# Design review: a nanobody against a lichenan-specific phosphotransferase enzyme IIA component

The target is the lichenan-specific phosphotransferase enzyme IIA component from Lactobacillaceae.

Target sequence: MQHRMYDEDKGAVMVSMKAEQMAAMMTLMSAAGDAENATMTAIDEAKAGHAERSRKLLKQADAKLKQAHQAQTQMLTYEARGEKVDVTLLMVHSQDHLMSAMTIRRLADEIIDLYQQVQARK

Starting nanobody, numbered sequentially along the chain: EVQLVESGGGLVQAGESLRLSCAASGSLSGVRWWGWYRQPPGKQREGVAAITDADLTAYAESVKGRFAISKANAKNTVYLQMNSLRPEDTAVYYCKVQDRGADYWGQGTQVTVSS

The two are predicted to dock like this:
Amino acid sequence: MQHRMYDEDKGAVMVSMKAEQMAAMMTLMSAAGDAENATMTAIDEAKAGHAERSRKLLKQADAKLKQAHQAQTQMLTYEARGEKVDVTLLMVHSQDHLMSAMTIRRLADEIIDLYQQVQARK
Amino acid sequence: EVQLVESGGGLVQAGESLRLSCAASGSLSGVRWWGWYRQPPGKQREGVAAITDADLTAYAESVKGRFAISKANAKNTVYLQMNSLRPEDTAVYYCKVQDRGADYWGQGTQVTVSS
């Protein structure tokens, strides 16, 4: 193994700061996807007539959206100190996932209401 | 039912390379992203690398320049090429896929790097 002249101790300090940024970014993507999945499942449960399970899933989705927003806030703080383009592009893409989950969540109340109205007329 | 099957772990000397693979058995509905995590001895699990459906990648600073994540969509497989391994890379490595239907985790594969 060829050892470089540069001191790897600088990497240890950078790793601590980058480790928190990496964790926040992966949490953002994970929580956004979890929220969307829970929201879509809640809609499916309402379609099947399972209103209470649907409501529980929407509460889970809301908790996941809160986690995603908290992770986004952490990423913005760390990104202000970094200049790496890959992290910035992934932040933009992760925002698309979060926006999709938020949009679906906002519409879920209307979709679930429609299913409940259809089922009441049967 | 989808299961992630990890392979490629093992015992190696510092400076050597390993390539981890993680393949989904079954159909995925629509992959949002793949991730590799690791849990070093006595420490909490930490993120190592991620790749999105748009091929955007991110790496923990401790592995940037040494590790490379890639995927083969046709095989529902994610890879982690690990070069210039160090004793501090010793950990159980886990893969994750976030799919439209659900998240799946691999069982973990041990990577041990001796000096």

All structures and binding outcomes here are computed predictions, with no experimental measurements behind them.

## Step 1: Arg100Gln

The Arg100Gln variant is predicted to bind more weakly than the starting design, which remains the current lead. Both side chains at this CDR3 position only graze target Glu36 and Asn37. However, the pose shifts, and binder Asp99 loses its backbone hydrogen bond to target Asn37.

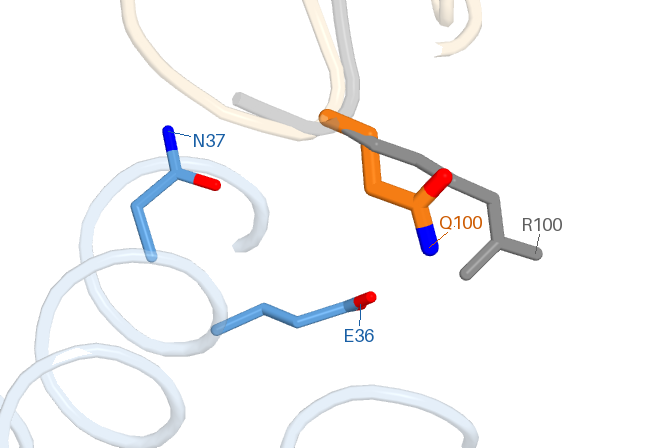
Arg100Gln near target Glu36 and Asn37, with the old side chain in gray, the new one in orange and target residues in blue. These views use one predicted model apiece and draw its polar contacts as dashes; the discussion ignores those that don't recur across predictions.

## Step 2: Thr52Arg + Gly101Pro

Predicted affinity after Thr52Arg + Gly101Pro is sharply reduced, and no reliable pose emerges. Binder Thr52 in CDR2 rests against target His93, while Gly101 in CDR3 skims target Asn37. Arginine may crowd the first site, or proline may restrict the loop at the second.

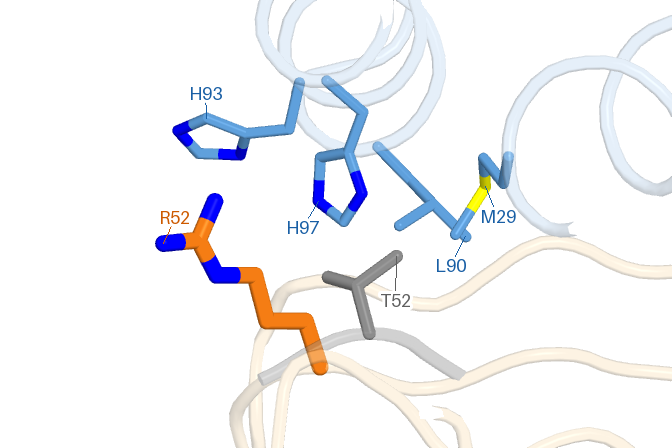
Thr52Arg with target Met29, Leu90, His93 and His97.

## Step 3: Arg32Asn + Leu56Gly

The Arg32Asn + Leu56Gly form is predicted to perform far worse than the current lead, with no dependable placement. In CDR1, binder Arg32 forms a salt bridge with target Glu36, hydrogen-bonds to Asn37 and lies against Gly33 and His97. In CDR2, binder Leu56 covers target Leu89, Leu90 and His93. The pair removes both a charge and a hydrophobic contact, and either could matter.

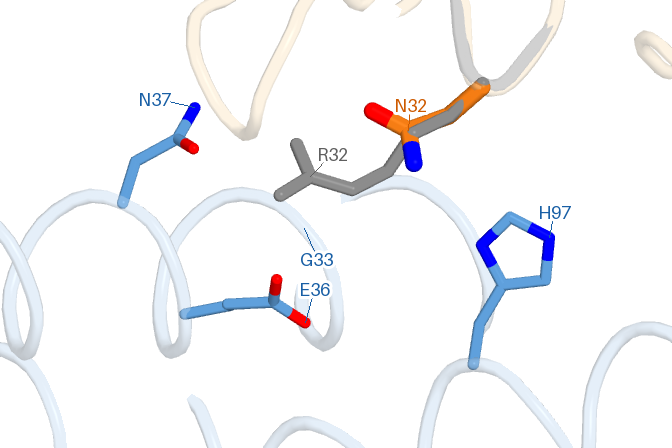
Arg32Asn laid onto the earlier pose, with target Gly33, Glu36, Asn37 and His97.

## Step 4: Ala54Leu + Arg100Gln

For predicted binding, Ala54Leu + Arg100Gln is detrimental. Leucine in CDR2 presses against target His93, which alanine only brushes. Binder Arg32, however, loses target Gly33, and the bond from binder Asp99 to target Asn37 disappears, as with Arg100Gln alone.

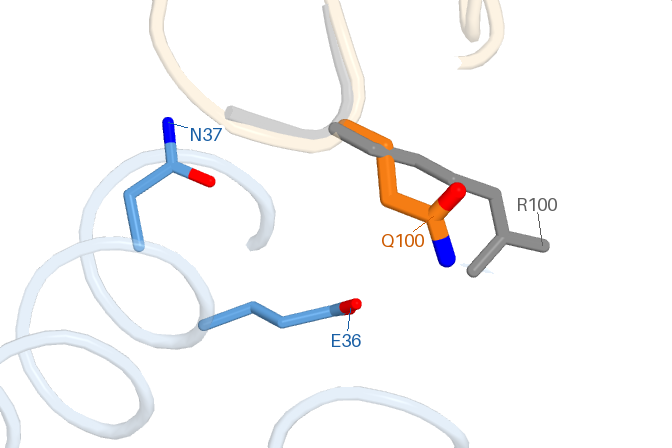
Arg100Gln near target Glu36 and Asn37, with the old binder laid onto the new pose.

## Step 5: Thr57Asn + Ala102Gln

The Thr57Asn + Ala102Gln variant has much weaker predicted binding than the current lead and cannot be placed with confidence. Binder Thr57 in CDR2 and Ala102 in CDR3 only skirt target Asp86 and Asn37, respectively, so these contacts do not explain the drop.

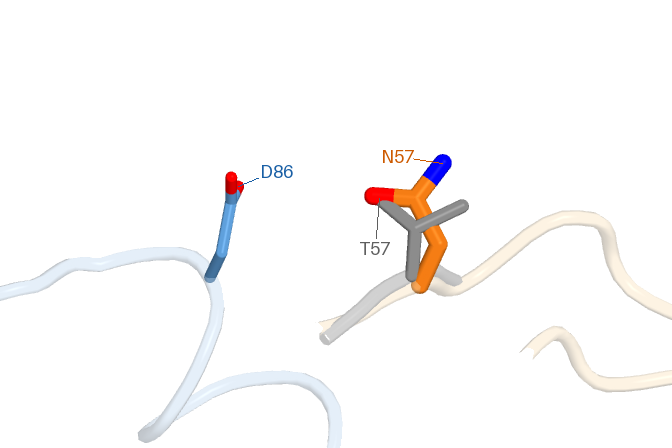
Thr57Asn laid onto the earlier pose, near target Asp86.

## Step 6: Arg32Lys

Computed affinity after Arg32Lys falls steeply, leaving no trustworthy pose. Lysine keeps the positive charge but lacks arginine's broad guanidinium group, which may be needed to engage target Glu36 and Asn37 together.

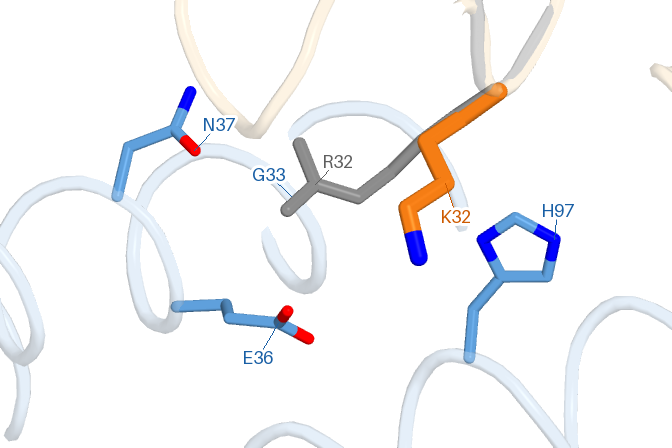
Arg32Lys laid onto the earlier pose, with target Gly33, Glu36, Asn37 and His97.

## Step 7: Asp103Gly

The Asp103Gly form fares worse than the current lead in the prediction. It removes a CDR3 negative charge beside target Asp34, but the pose moves. Binder Ala58 gains target Leu90, and binder Tyr59 gains target Met14 and Val15. Binder Arg32 loses target Gly33 and Asn37, and binder Gln98 loses its hydrogen bond to the backbone of target Ser30. These losses appear to outweigh any relief of repulsion.

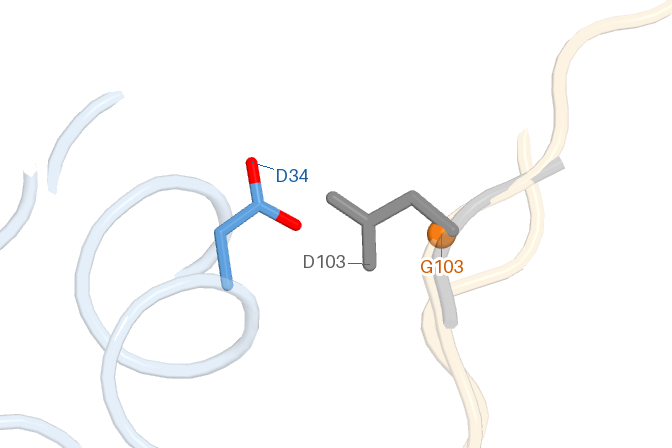
Asp103Gly near target Asp34, with the old binder laid onto the new pose.

## Step 8: Ala102Ile

As far as modelled binding goes, Ala102Ile is highly detrimental, and the pose becomes uncertain. Alanine has little contact with target Asn37 to lose, which suggests that a bulky, branched side chain fits poorly in this part of CDR3.

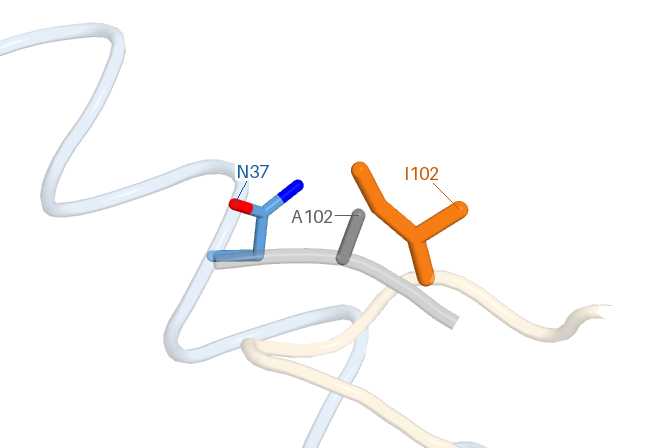
Ala102Ile beside target Asn37.

## Step 9: Gln98Asn + Ala102Asn

Binding of the Gln98Asn + Ala102Asn variant is predicted to be far weaker than that of the current lead, with no convincing pose. Binder Gln98 lies against target Ser30 and Gly33 and hydrogen-bonds to Asp34 and the Ser30 backbone. The shorter asparagine may not reach, though enlarging binder position 102 could also account for the result.

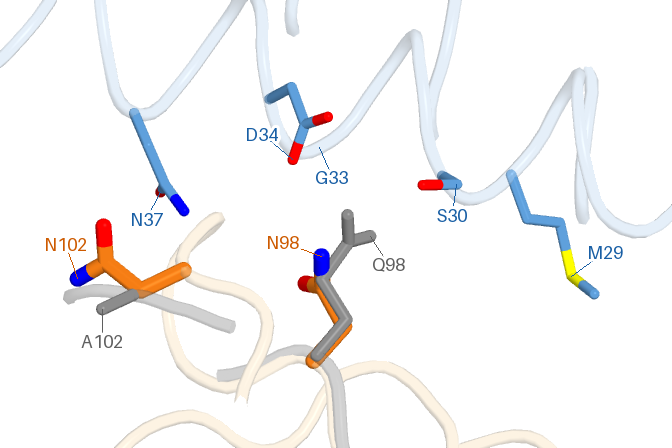
Gln98Asn + Ala102Asn laid onto the earlier pose, with target Met29, Ser30, Gly33, Asp34 and Asn37.

## Step 10: Arg32Lys + Tyr59Ala

Predicted affinity after Arg32Lys + Tyr59Ala is reduced. In a shifted pose, lysine keeps target Glu36 and His97 but loses Gly33 and Asn37. In CDR2, where tyrosine grazes target Met22, binder Ala59 meets target Met14 and forms backbone hydrogen bonds with Val15 and Met17. Meanwhile, binder Gln98 and Asp99 lose their bonds to target Asp34 and Asn37, respectively.

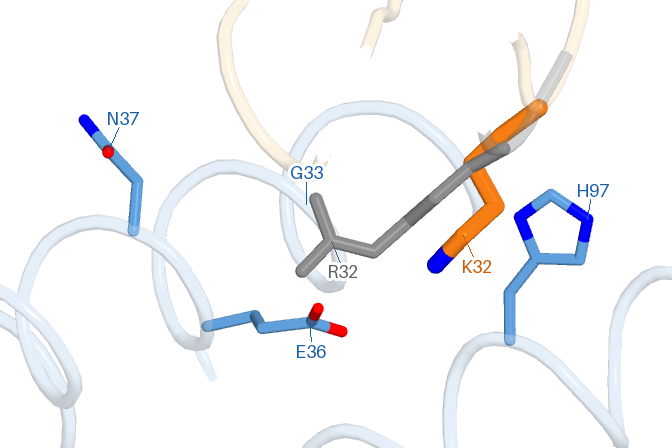
Arg32Lys with target Gly33, Glu36, Asn37 and His97.

## Step 11: Ala58Ser + Tyr59Phe

The Ala58Ser + Tyr59Phe form is expected to perform worse than the current lead. Binder Ser58 keeps target Met22 and adds Leu90, while binder Phe59 gains target Met14 and backbone bonds to Val15 and Met17. These gains do not explain the decline, although a hydroxyl may suit the nonpolar surroundings of position 58 poorly.

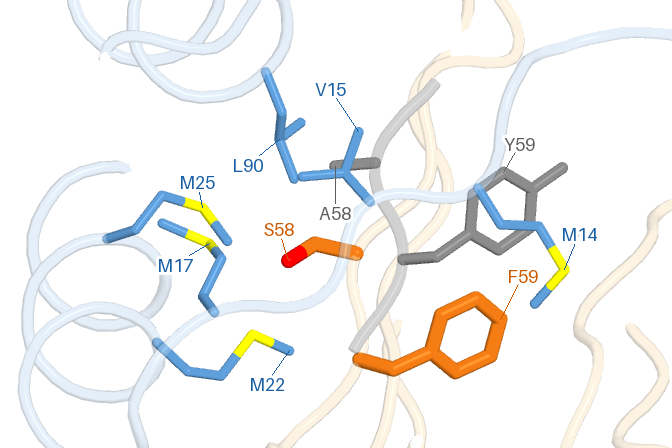
Ala58Ser + Tyr59Phe with target Met14, Val15, Met17, Met22, Met25 and Leu90.

## Step 12: Trp33Met

For computed binding, Trp33Met is severely detrimental, and no credible pose results. Binder Trp33 in CDR1 spans target Met26, Met29 and Ser30. Methionine is also hydrophobic, but it probably cannot replace the broad, rigid ring against this helix.

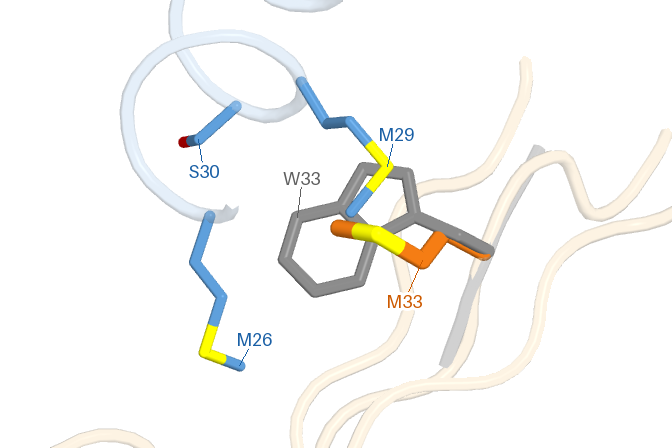
Trp33Met laid onto the earlier pose, with target Met26, Met29 and Ser30.

## Step 13: Ala102Gly

The Ala102Gly variant is predicted to bind more strongly and becomes the current lead. Glycine, like alanine, only brushes target Asn37. Binder Tyr59 gains target Met14, Val15 and Met17, while binder Leu56 and Gln98 no longer rest against target Leu89 and Ser30, respectively. Similar gains at position 59 occur in weaker variants, so a likelier reason is that CDR3 benefits from less bulk or more backbone freedom.

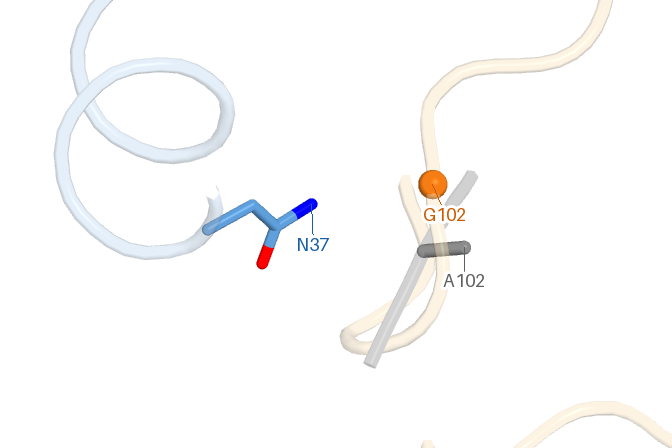
Ala102Gly beside target Asn37.

## Step 14: Gly35Gln + Asp53Gln

Modelled affinity after Gly35Gln + Asp53Gln is greatly reduced. Binder Gln35 in CDR1 presses on target Met26, which glycine scarcely reaches. In CDR2, Gln53 gives up aspartate's hydrogen bond to target His93 and finds no steady partner. Binder Arg32 also loses target His97. Crowding at Met26 or the lost contacts could be responsible.

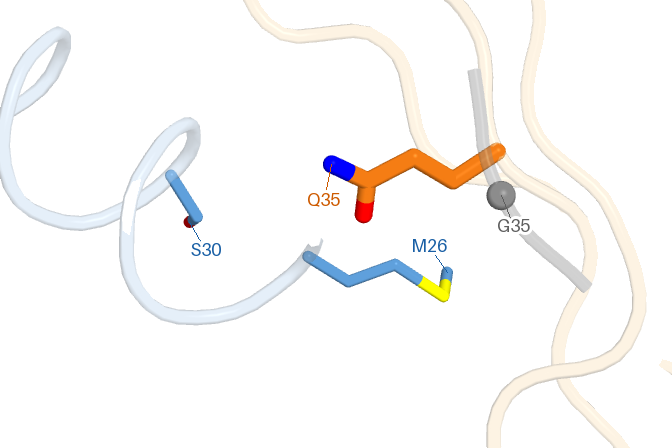
Gly35Gln with target Met26 and Ser30.

## Step 15: Arg32Ile

The Arg32Ile form does far worse than the current lead in the prediction, and its placement is unreliable. Isoleucine can supply neither the salt bridge to target Glu36 nor the hydrogen bond to Asn37, which probably explains the loss.

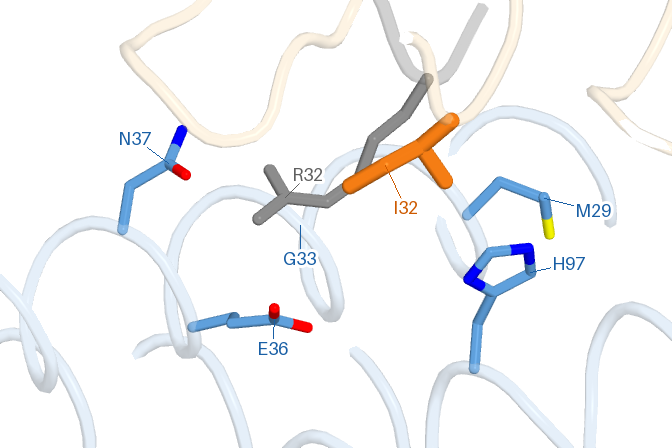
Arg32Ile laid onto the earlier pose, with target Met29, Gly33, Glu36, Asn37 and His97.

## Step 16: Thr52Ala + Asp103Ser

For predicted binding, Thr52Ala + Asp103Ser is beneficial, and both mutations join Ala102Gly in the current lead. Before the change, binder Thr52 contacts target Met29 and hydrogen-bonds to His93, whereas alanine only grazes Leu90 and His93. Binder Ser103 removes the like charge beside target Asp34.

Binder Leu56 regains target Leu89, and binder Ala58 adds target Met25. Binder Asp53 loses its bond to target His93, and binder Tyr59 loses target Met14 and Val15. Closer hydrophobic packing and reduced repulsion may both help, but neither mutation is tested alone, and Asp103Gly suggests that removing the charge is not sufficient.

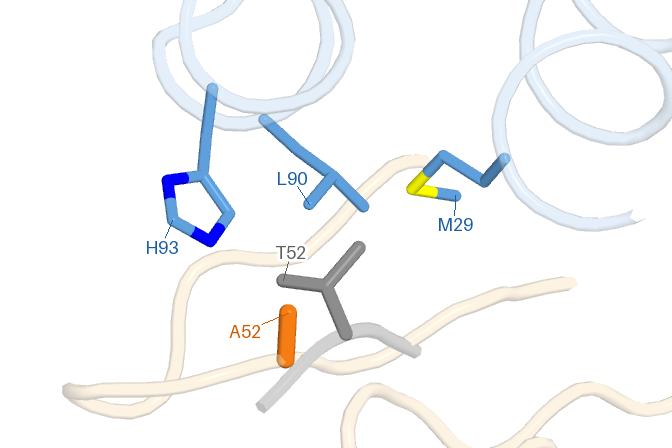
Thr52Ala with target Met29, Leu90 and His93.

## Step 17: Arg32Gln + Tyr59Trp

The Arg32Gln + Tyr59Trp variant shows weaker predicted binding than the current lead. Binder Gln32 keeps only target His97, and binder Asp99 loses its bond to target Asn37. Binder Trp59 skims target Met22 much as tyrosine does, so the missing arginine contacts are the likelier cause.

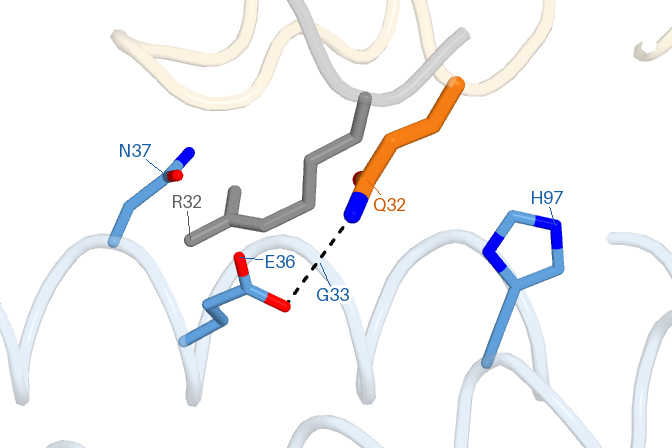
Arg32Gln with target Gly33, Glu36, Asn37 and His97.

## Step 18: Tyr59Asp + Ser103Phe

Predicted affinity after Tyr59Asp + Ser103Phe drops sharply. Binder Asp59 remains marginal to target Met22, while binder Phe103 presses against target Asp34. A nonpolar ring on a carboxylate is plausibly costly, though the two mutations cannot be separated.

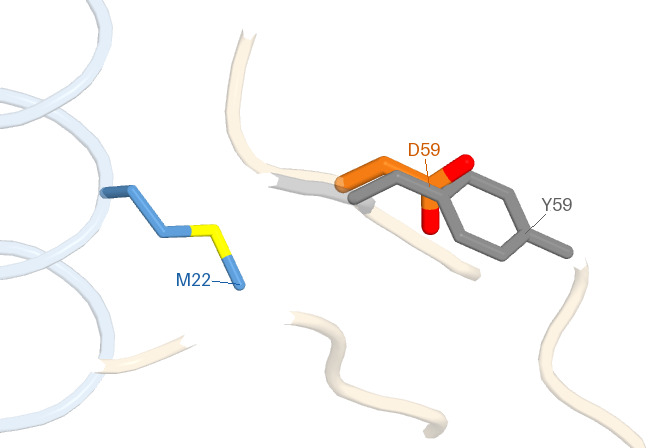
Tyr59Asp near target Met22.

## The final design

The best design comes from step 16 and carries Thr52Ala + Ala102Gly + Asp103Ser. It is predicted to bind far better than the starting nanobody, with a confidently modelled interface.

Final sequence: EVQLVESGGGLVQAGESLRLSCAASGSLSGVRWWGWYRQPPGKQREGVAAIADADLTAYAESVKGRFAISKANAKNTVYLQMNSLRPEDTAVYYCKVQDRGGSYWGQGTQVTVSS

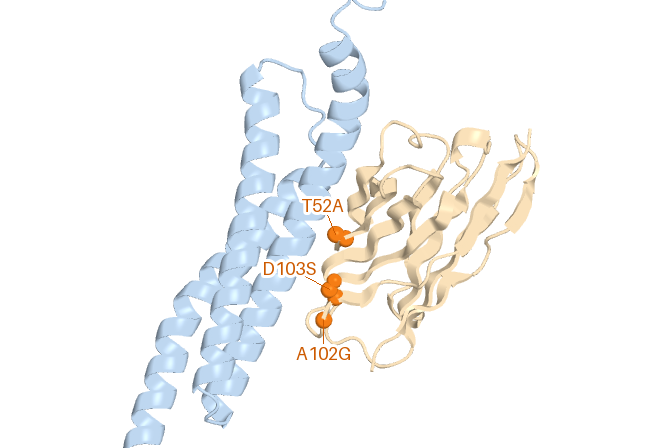
The whole final complex, with the target in pale blue, the binder in pale orange and side chains that differ from the start as orange spheres.

## What this target wants from a binder

The predictions favor arginine at binder position 32, engaging target Glu36 and Asn37 while lying against Gly33 and His97, and tryptophan at 33 over target Met26, Met29 and Ser30. Every variant that replaces either scores worse in the models.

The favored design covers the remaining nonpolar surface with binder Tyr37 on target Met26, binder Leu56 on target Leu89, Leu90 and His93, and binder Ala58 on target Met22, Met25 and Leu90. Binder Glu61 rests against target Lys18. In CDR3, Lys96, Gln98 and the Asp99 backbone hydrogen-bond to target Ser30, Asp34 and Asn37, respectively, and keeping the neighboring Arg100 appears to preserve the last of these bonds.

Small residues are favored nearby: glycine at binder position 102, and alanine at 52 together with serine at 103. The predictions argue against enlarging position 102 and, less certainly, against bulk at 35, 52 or 103. Extra contacts with target Met14, Val15 and Met17 are no dependable sign of better predicted binding, and they are not worth trading for the polar contacts at Asp34, Glu36 and Asn37.